The target is the PTS system sorbose subfamily IIB component from the Terrabacteria group.

Target sequence: MDKIGHVRIDDRLIHGQIVASWISVLGCNTIVVADDKAAGDPLQSMLLEMAVPPGIKLKILKVADAAAWLNSPEAERPRTLVVLRDVVSALALVDQGVELDEINVGNVSANPKKTKYSKSVWLDEQDIENFRSLRDKGIYLEVRVVPSEKGTDLFSMVK

Starting binder: MSSREELNREVEEILEDIREIFRRLADAMVVAYKNGLEEEAERLDEIWDALMEFAAELSKLMR

In silico complex, binder last:
Amino acid sequence: MDKIGHVRIDDRLIHGQIVASWISVLGCNTIVVADDKAAGDPLQSMLLEMAVPPGIKLKILKVADAAAWLNSPEAERPRTLVVLRDVVSALALVDQGVELDEINVGNVSANPKKTKYSKSVWLDEQDIENFRSLRDKGIYLEVRVVPSEKGTDLFSMVK
Amino acid sequence: MSSREELNREVEEILEDIREIFRRLADAMVVAYKNGLEEEAERLDEIWDALMEFAAELSKLMR
């Protein structure tokens, strides 16, 4: 089974950084938002559709449905960008049988109850435990906002 | 057409205009990234967020 082109955690889901930089660099033709909240929210789905340029297919799916599609013959995995709201959704995707070598940690928004680890990544202890679970499954966690940025191992930042 | 339907139609028209603004913001961000205008790209990114929030609030009027 071909590898998925890119898997990114971004709590804003589809954002200008994805549209302006990642889509063209990856050569993707499909964006899958794997998020139970967005899939059940027609307003949020409409807003995400507004953000996607013409010529890009957008699928907004519950995590389980995204996993099923990604593992189906219909998925053009190398041309697919998977977007996840948070590490919990990433764990759920992996638990549904999607094989991943790495996940881009793109944005975890600032929060007074979380610790800043980079400009774009704020984590609490629960977040770190969840990311550690992904790493323990052999998944590389790379902090990187845009393609031109040097990627950094999340666990080089977190002790 | 009911008052609700008329308002919904007006809001939908505004949202279509906003879709075009998203496209133009993305074009501006491409220019900023390609020319190493990092502070400008970050500012455009913040404006993108504000526009998403604006569109979200506007969309709540469609009931």
């Amino acid at each position: 089974m071909d590898k998925i082109g890119h898997v990114r955690i971004d709590d804003r889901l589809i954002h200008g950084q994805i549209v302006a930089s990642w889509i063209s660099v990856l050569g993707c033709n499909t964006i899958v938002v794997a998020d139970d909240k967005a899939a059940g929210d027609p307003l949020q789905s409409m807003l995400l559709e507004m953000a996607v340029p013409p010529g890009i297919k957008l699928k907004i799916l519950k995590v389980a449905d995204a996993a099923a599609w990604l593992n189906s013959p219909e998925a053009e995995r190398p041309r697919t960008l998977v977007v996840l709201r948070d590490v919990v959704s990433a764990l759920a995707l992996v638990d549904q049988g999607v094989e991943l070598d790495e996940i881009n940690v793109g944005n975890v928004s600032a929060n007074p109850k979380k610790t800043k680890y980079s400009k774009s990544v704020w984590l609490d202890e629960q977040d770190i435990e969840n990311f550690r679970s992904l790493r323990d499954k052999g998944i590389y966690l790379e902090v990187r906002v845009v393609p031109s940025e040097k990627g950094t191992d999340l666990f080089s930042m977190v002790k | 057409m009911s008052s609700r339907e008329e308002l919904n139609r007006e809001v939908e028209e505004i949202l279509e205009d906003i879709r075009e603004i998203f496209r133009r913001l993305a074009d501006a961000m491409v220019v900023a990234y390609k020319n190493g205008l990092e502070e400008e790209a970050e500012r455009l990114d913040e404006i993108w967020d504000a526009l998403m929030e604006f569109a979200a609030e506007l969309s709540k009027l469609m009931r």

All structures and effects described here are computed, and none rests on a binding measurement.

As a result of the replacements F22W and A56F, predicted affinity holds about level. In the binder's first helix, W22 keeps contact with target M50 and adds A51; in the second, F56 settles against target L47. Binder I18 loses M50, however, which may offset the added packing. The starting design remains the incumbent, the best so far.

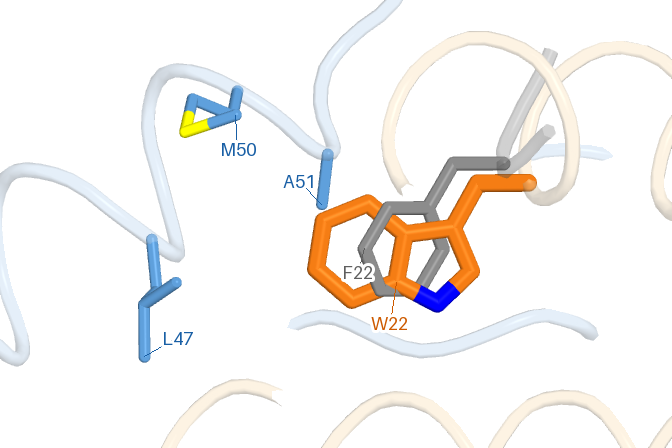
F22W beside target L47, M50 and A51, with the old side chain gray, the new one orange and target residues blue. Dashes in these pictures mark polar contacts in a single prediction; the discussion ignores those that don't recur across predictions.

Engineered into the incumbent alone, A56T tightens predicted binding. The alanine only grazes target L43 and L47, whereas threonine packs against L47, probably filling a small gap. That seems to outweigh losses elsewhere: binder D45 gives up its salt bridge to target R12 and hydrogen bond to H15, and binder M52 leaves L47. This candidate becomes the incumbent.

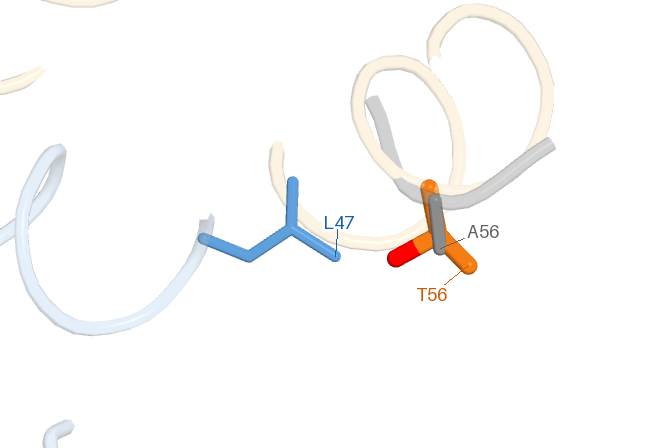
A56T beside target L47.

The consequence of A26V is weakened binding in the model. Valine turns a glancing contact with target V19 and A20 into packing, but binder W48 loses V19 and binder D45 rearranges its contacts. The branched side chain may crowd an already occupied space.

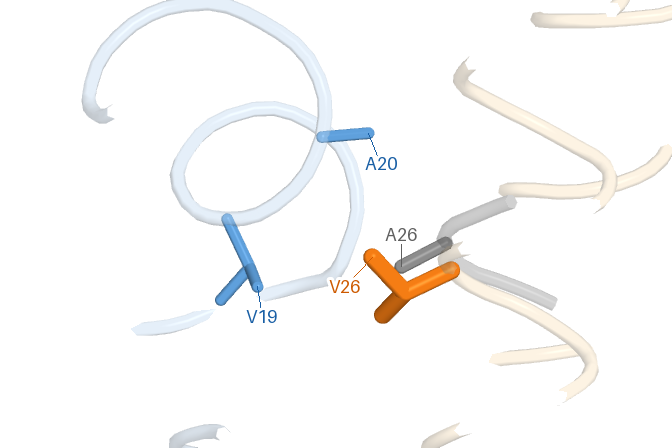
A26V beside target V19 and A20.

With A26I and Y33F together, predicted affinity decreases. I26 packs on target V19, and binder W48 again loses that contact, supporting the idea of crowding. F33, lacking the tyrosine hydroxyl, keeps target S21 but lets go of A20 and V146. Either replacement could be responsible.

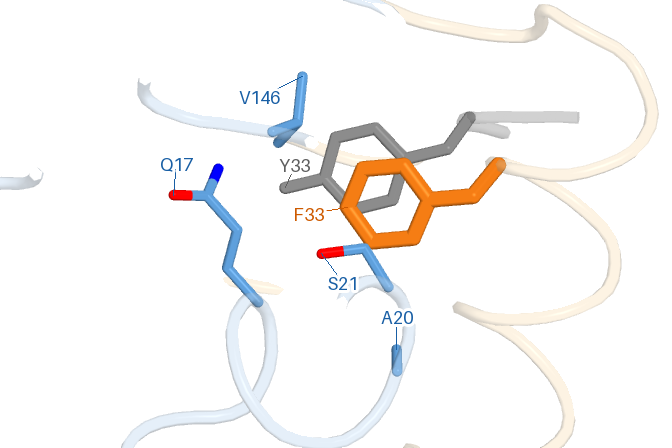
Y33F beside target Q17, A20, S21 and V146.

Introducing Y33H and L37E loosens predicted binding. The smaller histidine only brushes target A20, S21 and V146, where tyrosine packs. Binder position 37, in a loop, has no lasting target contact before or after, so lost packing at 33 is the likelier cause, though the pair is not separated.

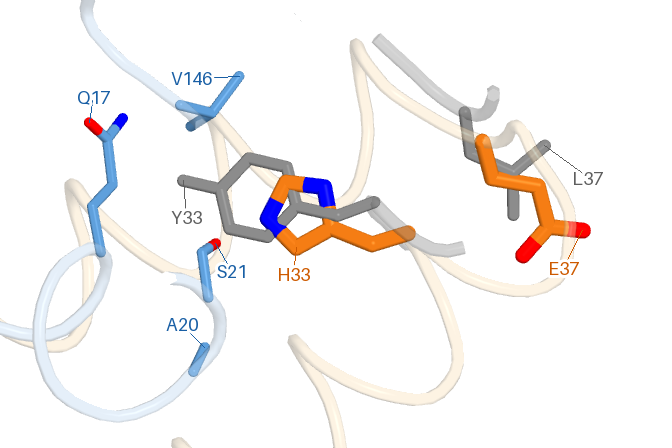
Y33H and L37E, with target Q17, A20, S21 and V146.

For E20G, the computed consequence is essentially preserved binding. Neither glutamate nor glycine at this first-helix position engages the target steadily, which probably explains the indifference. The incumbent stays.

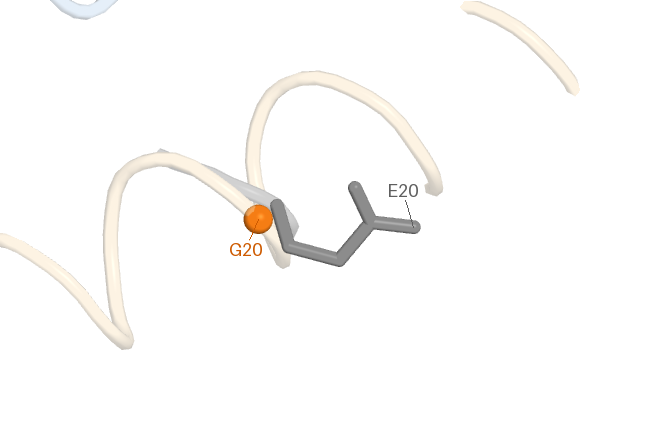
E20G, with no target residue near enough to draw.

As a result of A55E, predicted affinity falls sharply. The second-helix alanine lies just within reach of target L47 and M50; with glutamate, the binder has no reliably predicted placement. A longer, charged side chain probably fits poorly against these nonpolar residues.

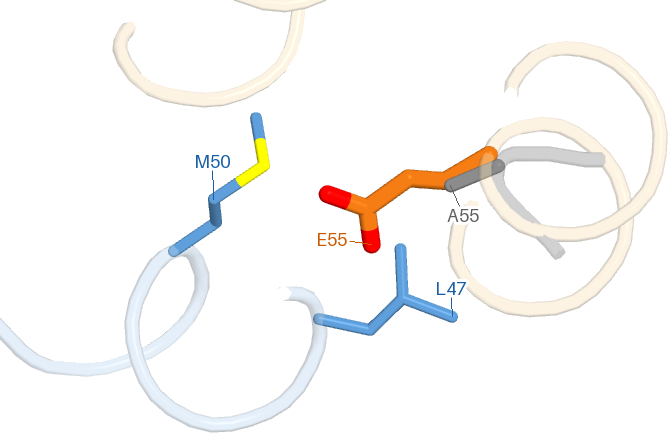
A55E beside target L47 and M50.

Built into the incumbent, Y33W and D49W loosen predicted binding. Despite its size, W33 keeps target S21 while losing A20 and V146. In the second helix, W49 packs on target R12 and H15 but forfeits the aspartate's hydrogen bond to H15. Both replacements sacrifice contacts, so the cost cannot be assigned to one.

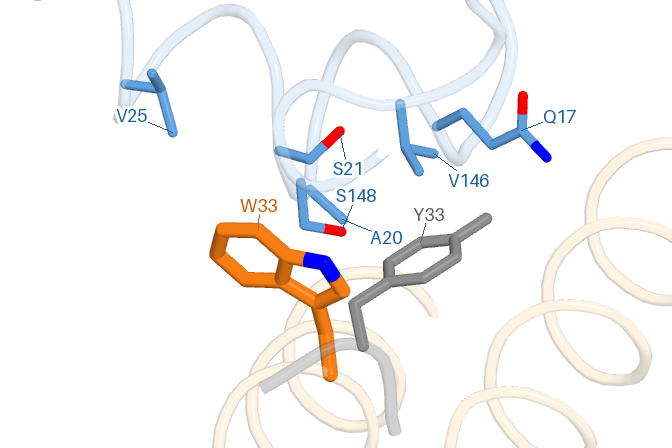
Y33W beside target Q17, A20, S21, V25, V146 and S148.

The consequence of M29T with W48S is greatly weakened binding in the model, which no longer docks the binder with confidence. In the incumbent, M29 rests on target G16, while W48 spans H15, G16, V19 and A51. Shortening both probably hollows out this part of the interface.

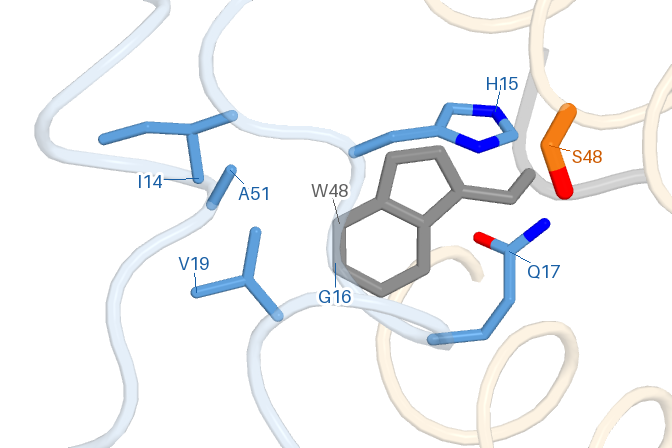
W48S beside target I14, H15, G16, Q17, V19 and A51.

With R23H and V30K, predicted affinity increases greatly. Binder R23 has no stable target contact, but histidine there hydrogen-bonds to the backbone of target V52 and packs on P54, extending the interface onto a loop. Binder F22 also gains target A51, while K30 only skims the target A20 that valine packs against. H23 is the plausible driver, although it is not tested alone. Both replacements enter the new incumbent.

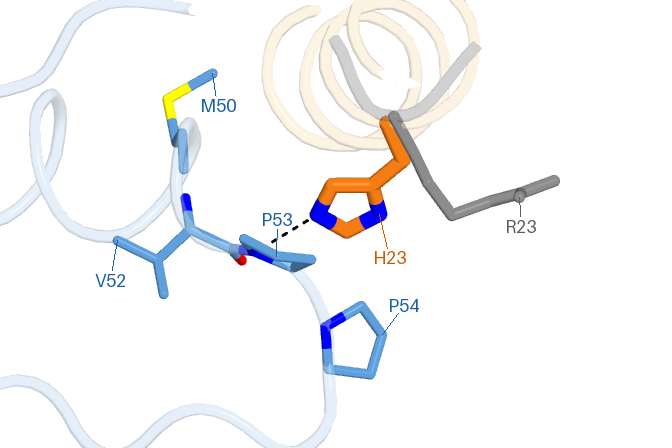
R23H beside target M50, V52, P53 and P54.

Engineered into this incumbent, K30W loosens predicted binding. Tryptophan packs on target A20, S21 and V25, where lysine makes little contact. The contacts do not explain the decline, and they show that touching more surface is no guarantee of improvement.

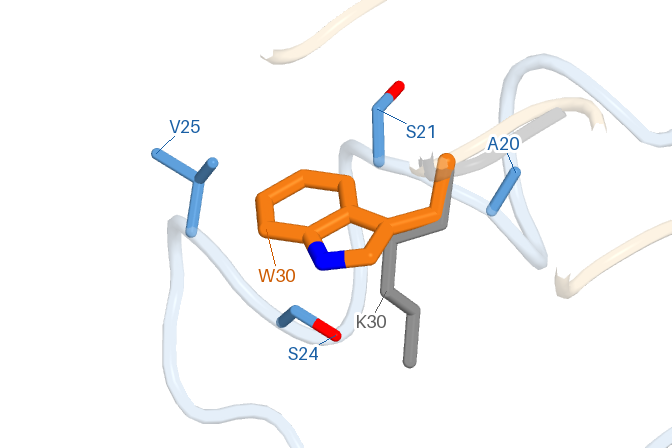
K30W beside target A20, S21, S24 and V25.

The predicted consequence of W48F is weakened binding. Phenylalanine meets the same target residues, H15, G16, V19 and A51, while binder Y33 loses a contact with target Q17. The smaller ring presumably fills the site less completely.

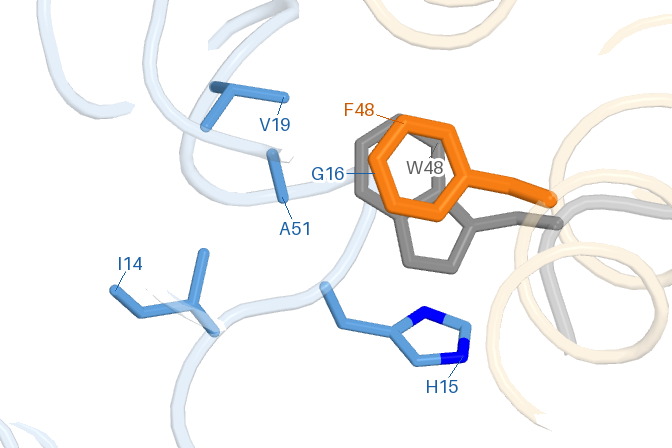
W48F beside target I14, H15, G16, V19 and A51.

As a result of T56E and S59Y, modelled affinity decreases. Along the second helix, E56 adds target L43 to its L47 contact, and Y59 adds M46 to the L43 contact that serine makes. Binder F22 loses target A51, though. Placing a carboxylate against leucines may cost more than the extra packing returns, but the tyrosine could also contribute.

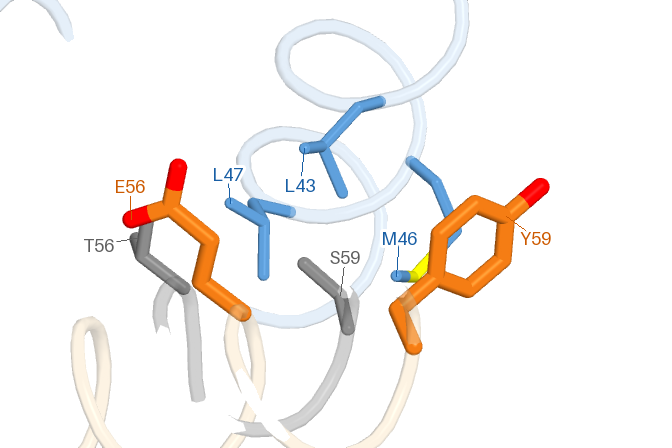
S59Y and T56E beside target L43, M46 and L47.

Introducing I18Y and K30N loosens predicted binding considerably. N30 packs on target A20 and hydrogen-bonds to its backbone, but Y18 largely loses the isoleucine's hold on target M50. Binder F22, H23 and W48 also lose target A51, P54 and V19, respectively, suggesting that the pair shifts how the binder sits.

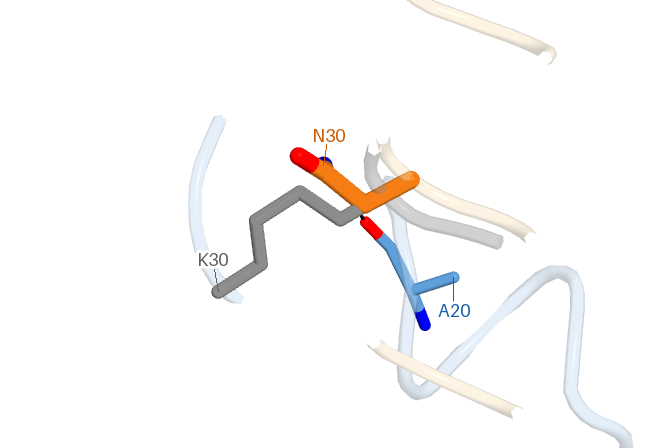
K30N beside target A20.

For R19M with M29N, the computed consequence is much weaker binding. Binder M19 packs on target M50 as arginine does, while N29 exchanges target G16 for A20. Glycine leaves backbone exposed that a long, nonpolar methionine may cover better than asparagine can, but the lost charge at 19 may matter too.

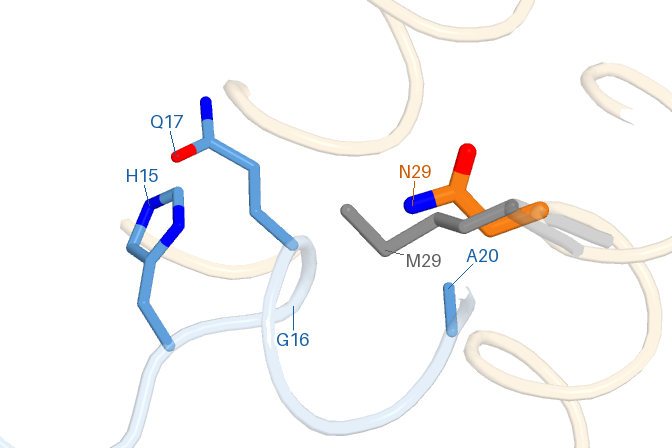
M29N beside target H15, G16, Q17 and A20.

As a result of D49K, predicted affinity decreases. The aspartate's hydrogen bond to target H15 disappears, and lysine finds no steady partner. Its positive charge may also be unwelcome near target R12.

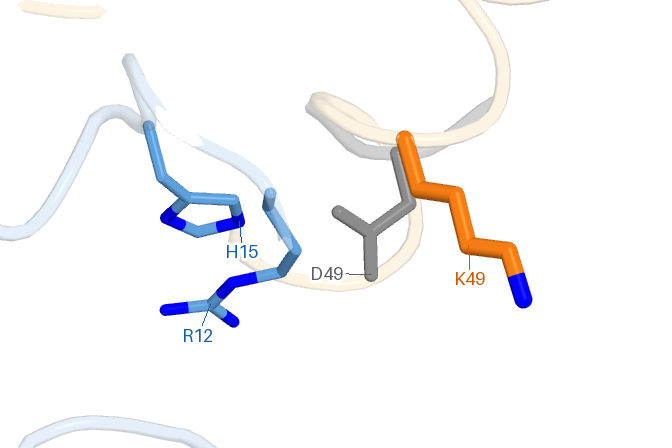
D49K beside target R12 and H15.

Engineered into the incumbent, D49Y loosens predicted binding markedly. Tyrosine only grazes target R12 and H15, and new hydrogen bonds from binder D45 do not compensate. Every replacement tried at 49 removes its hydrogen bond to H15, which suggests that this interaction matters.

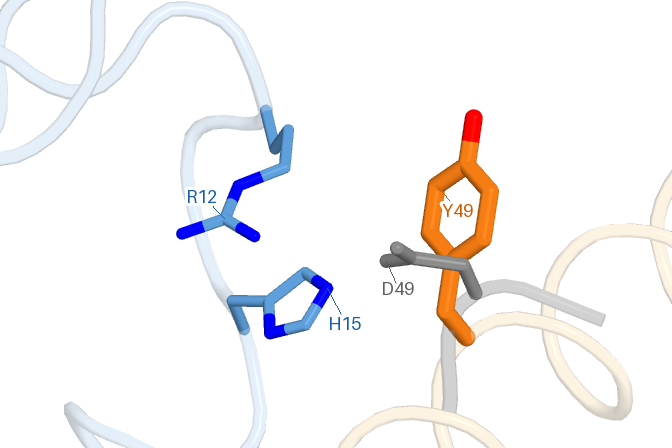
D49Y beside target R12 and H15.

The consequence of R19N is weakened binding in the model. Asparagine still packs on target M50, but binder F22 loses target A51 and binder H23 loses its hydrogen bond to target V52. Arginine may help seat this stretch of helix in a way that contact with M50 alone does not ensure.

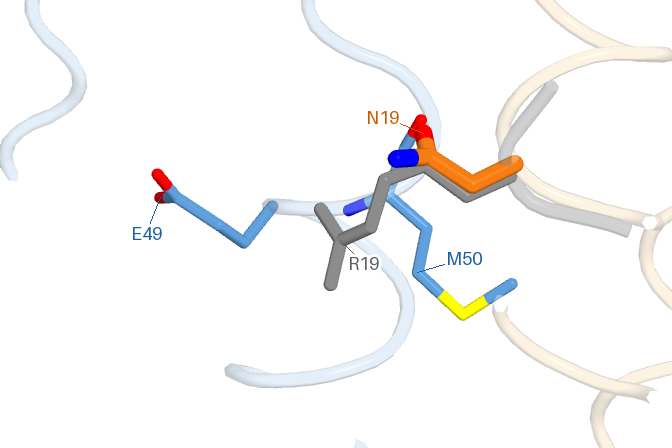
R19N beside target E49 and M50.

The best design overall carries A56T, R23H and V30K, and is predicted to bind far better than the starting binder.

Final binder: MSSREELNREVEEILEDIREIFHRLADAMKVAYKNGLEEEAERLDEIWDALMEFATELSKLMR

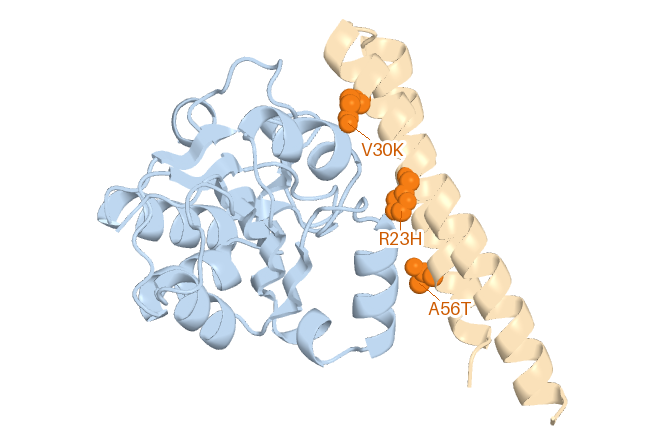
The final complex, with the target pale blue, the binder pale orange and side chains that differ from the start as orange spheres.

The predictions favor a binder that covers the target's nonpolar helical surface and makes well-placed polar contacts with the loops beside it. Binder L15, I18, R19 and F22 surround target M50, with arginine preferred at 19, and the modest side chains of T56 and S59 meet target L47 and L43. Position 48 favors a large tryptophan across target H15, G16, V19 and A51. Methionine at 29 and tyrosine at 33 appear worth keeping, although their alternatives are tested only in pairs.

Among polar contacts, the predictions favor histidine at 23 for the backbone of target V52 and aspartate at 49 for target H15. Binder D45 hydrogen-bonds to target Q17 and binder E42 pairs with target K119, though neither is varied. The changes to avoid are branched side chains at 26, tryptophan at 30, a smaller residue at 48, an aromatic or positive residue at 49, and glutamate at 55 and possibly 56, facing the target's leucines and methionines.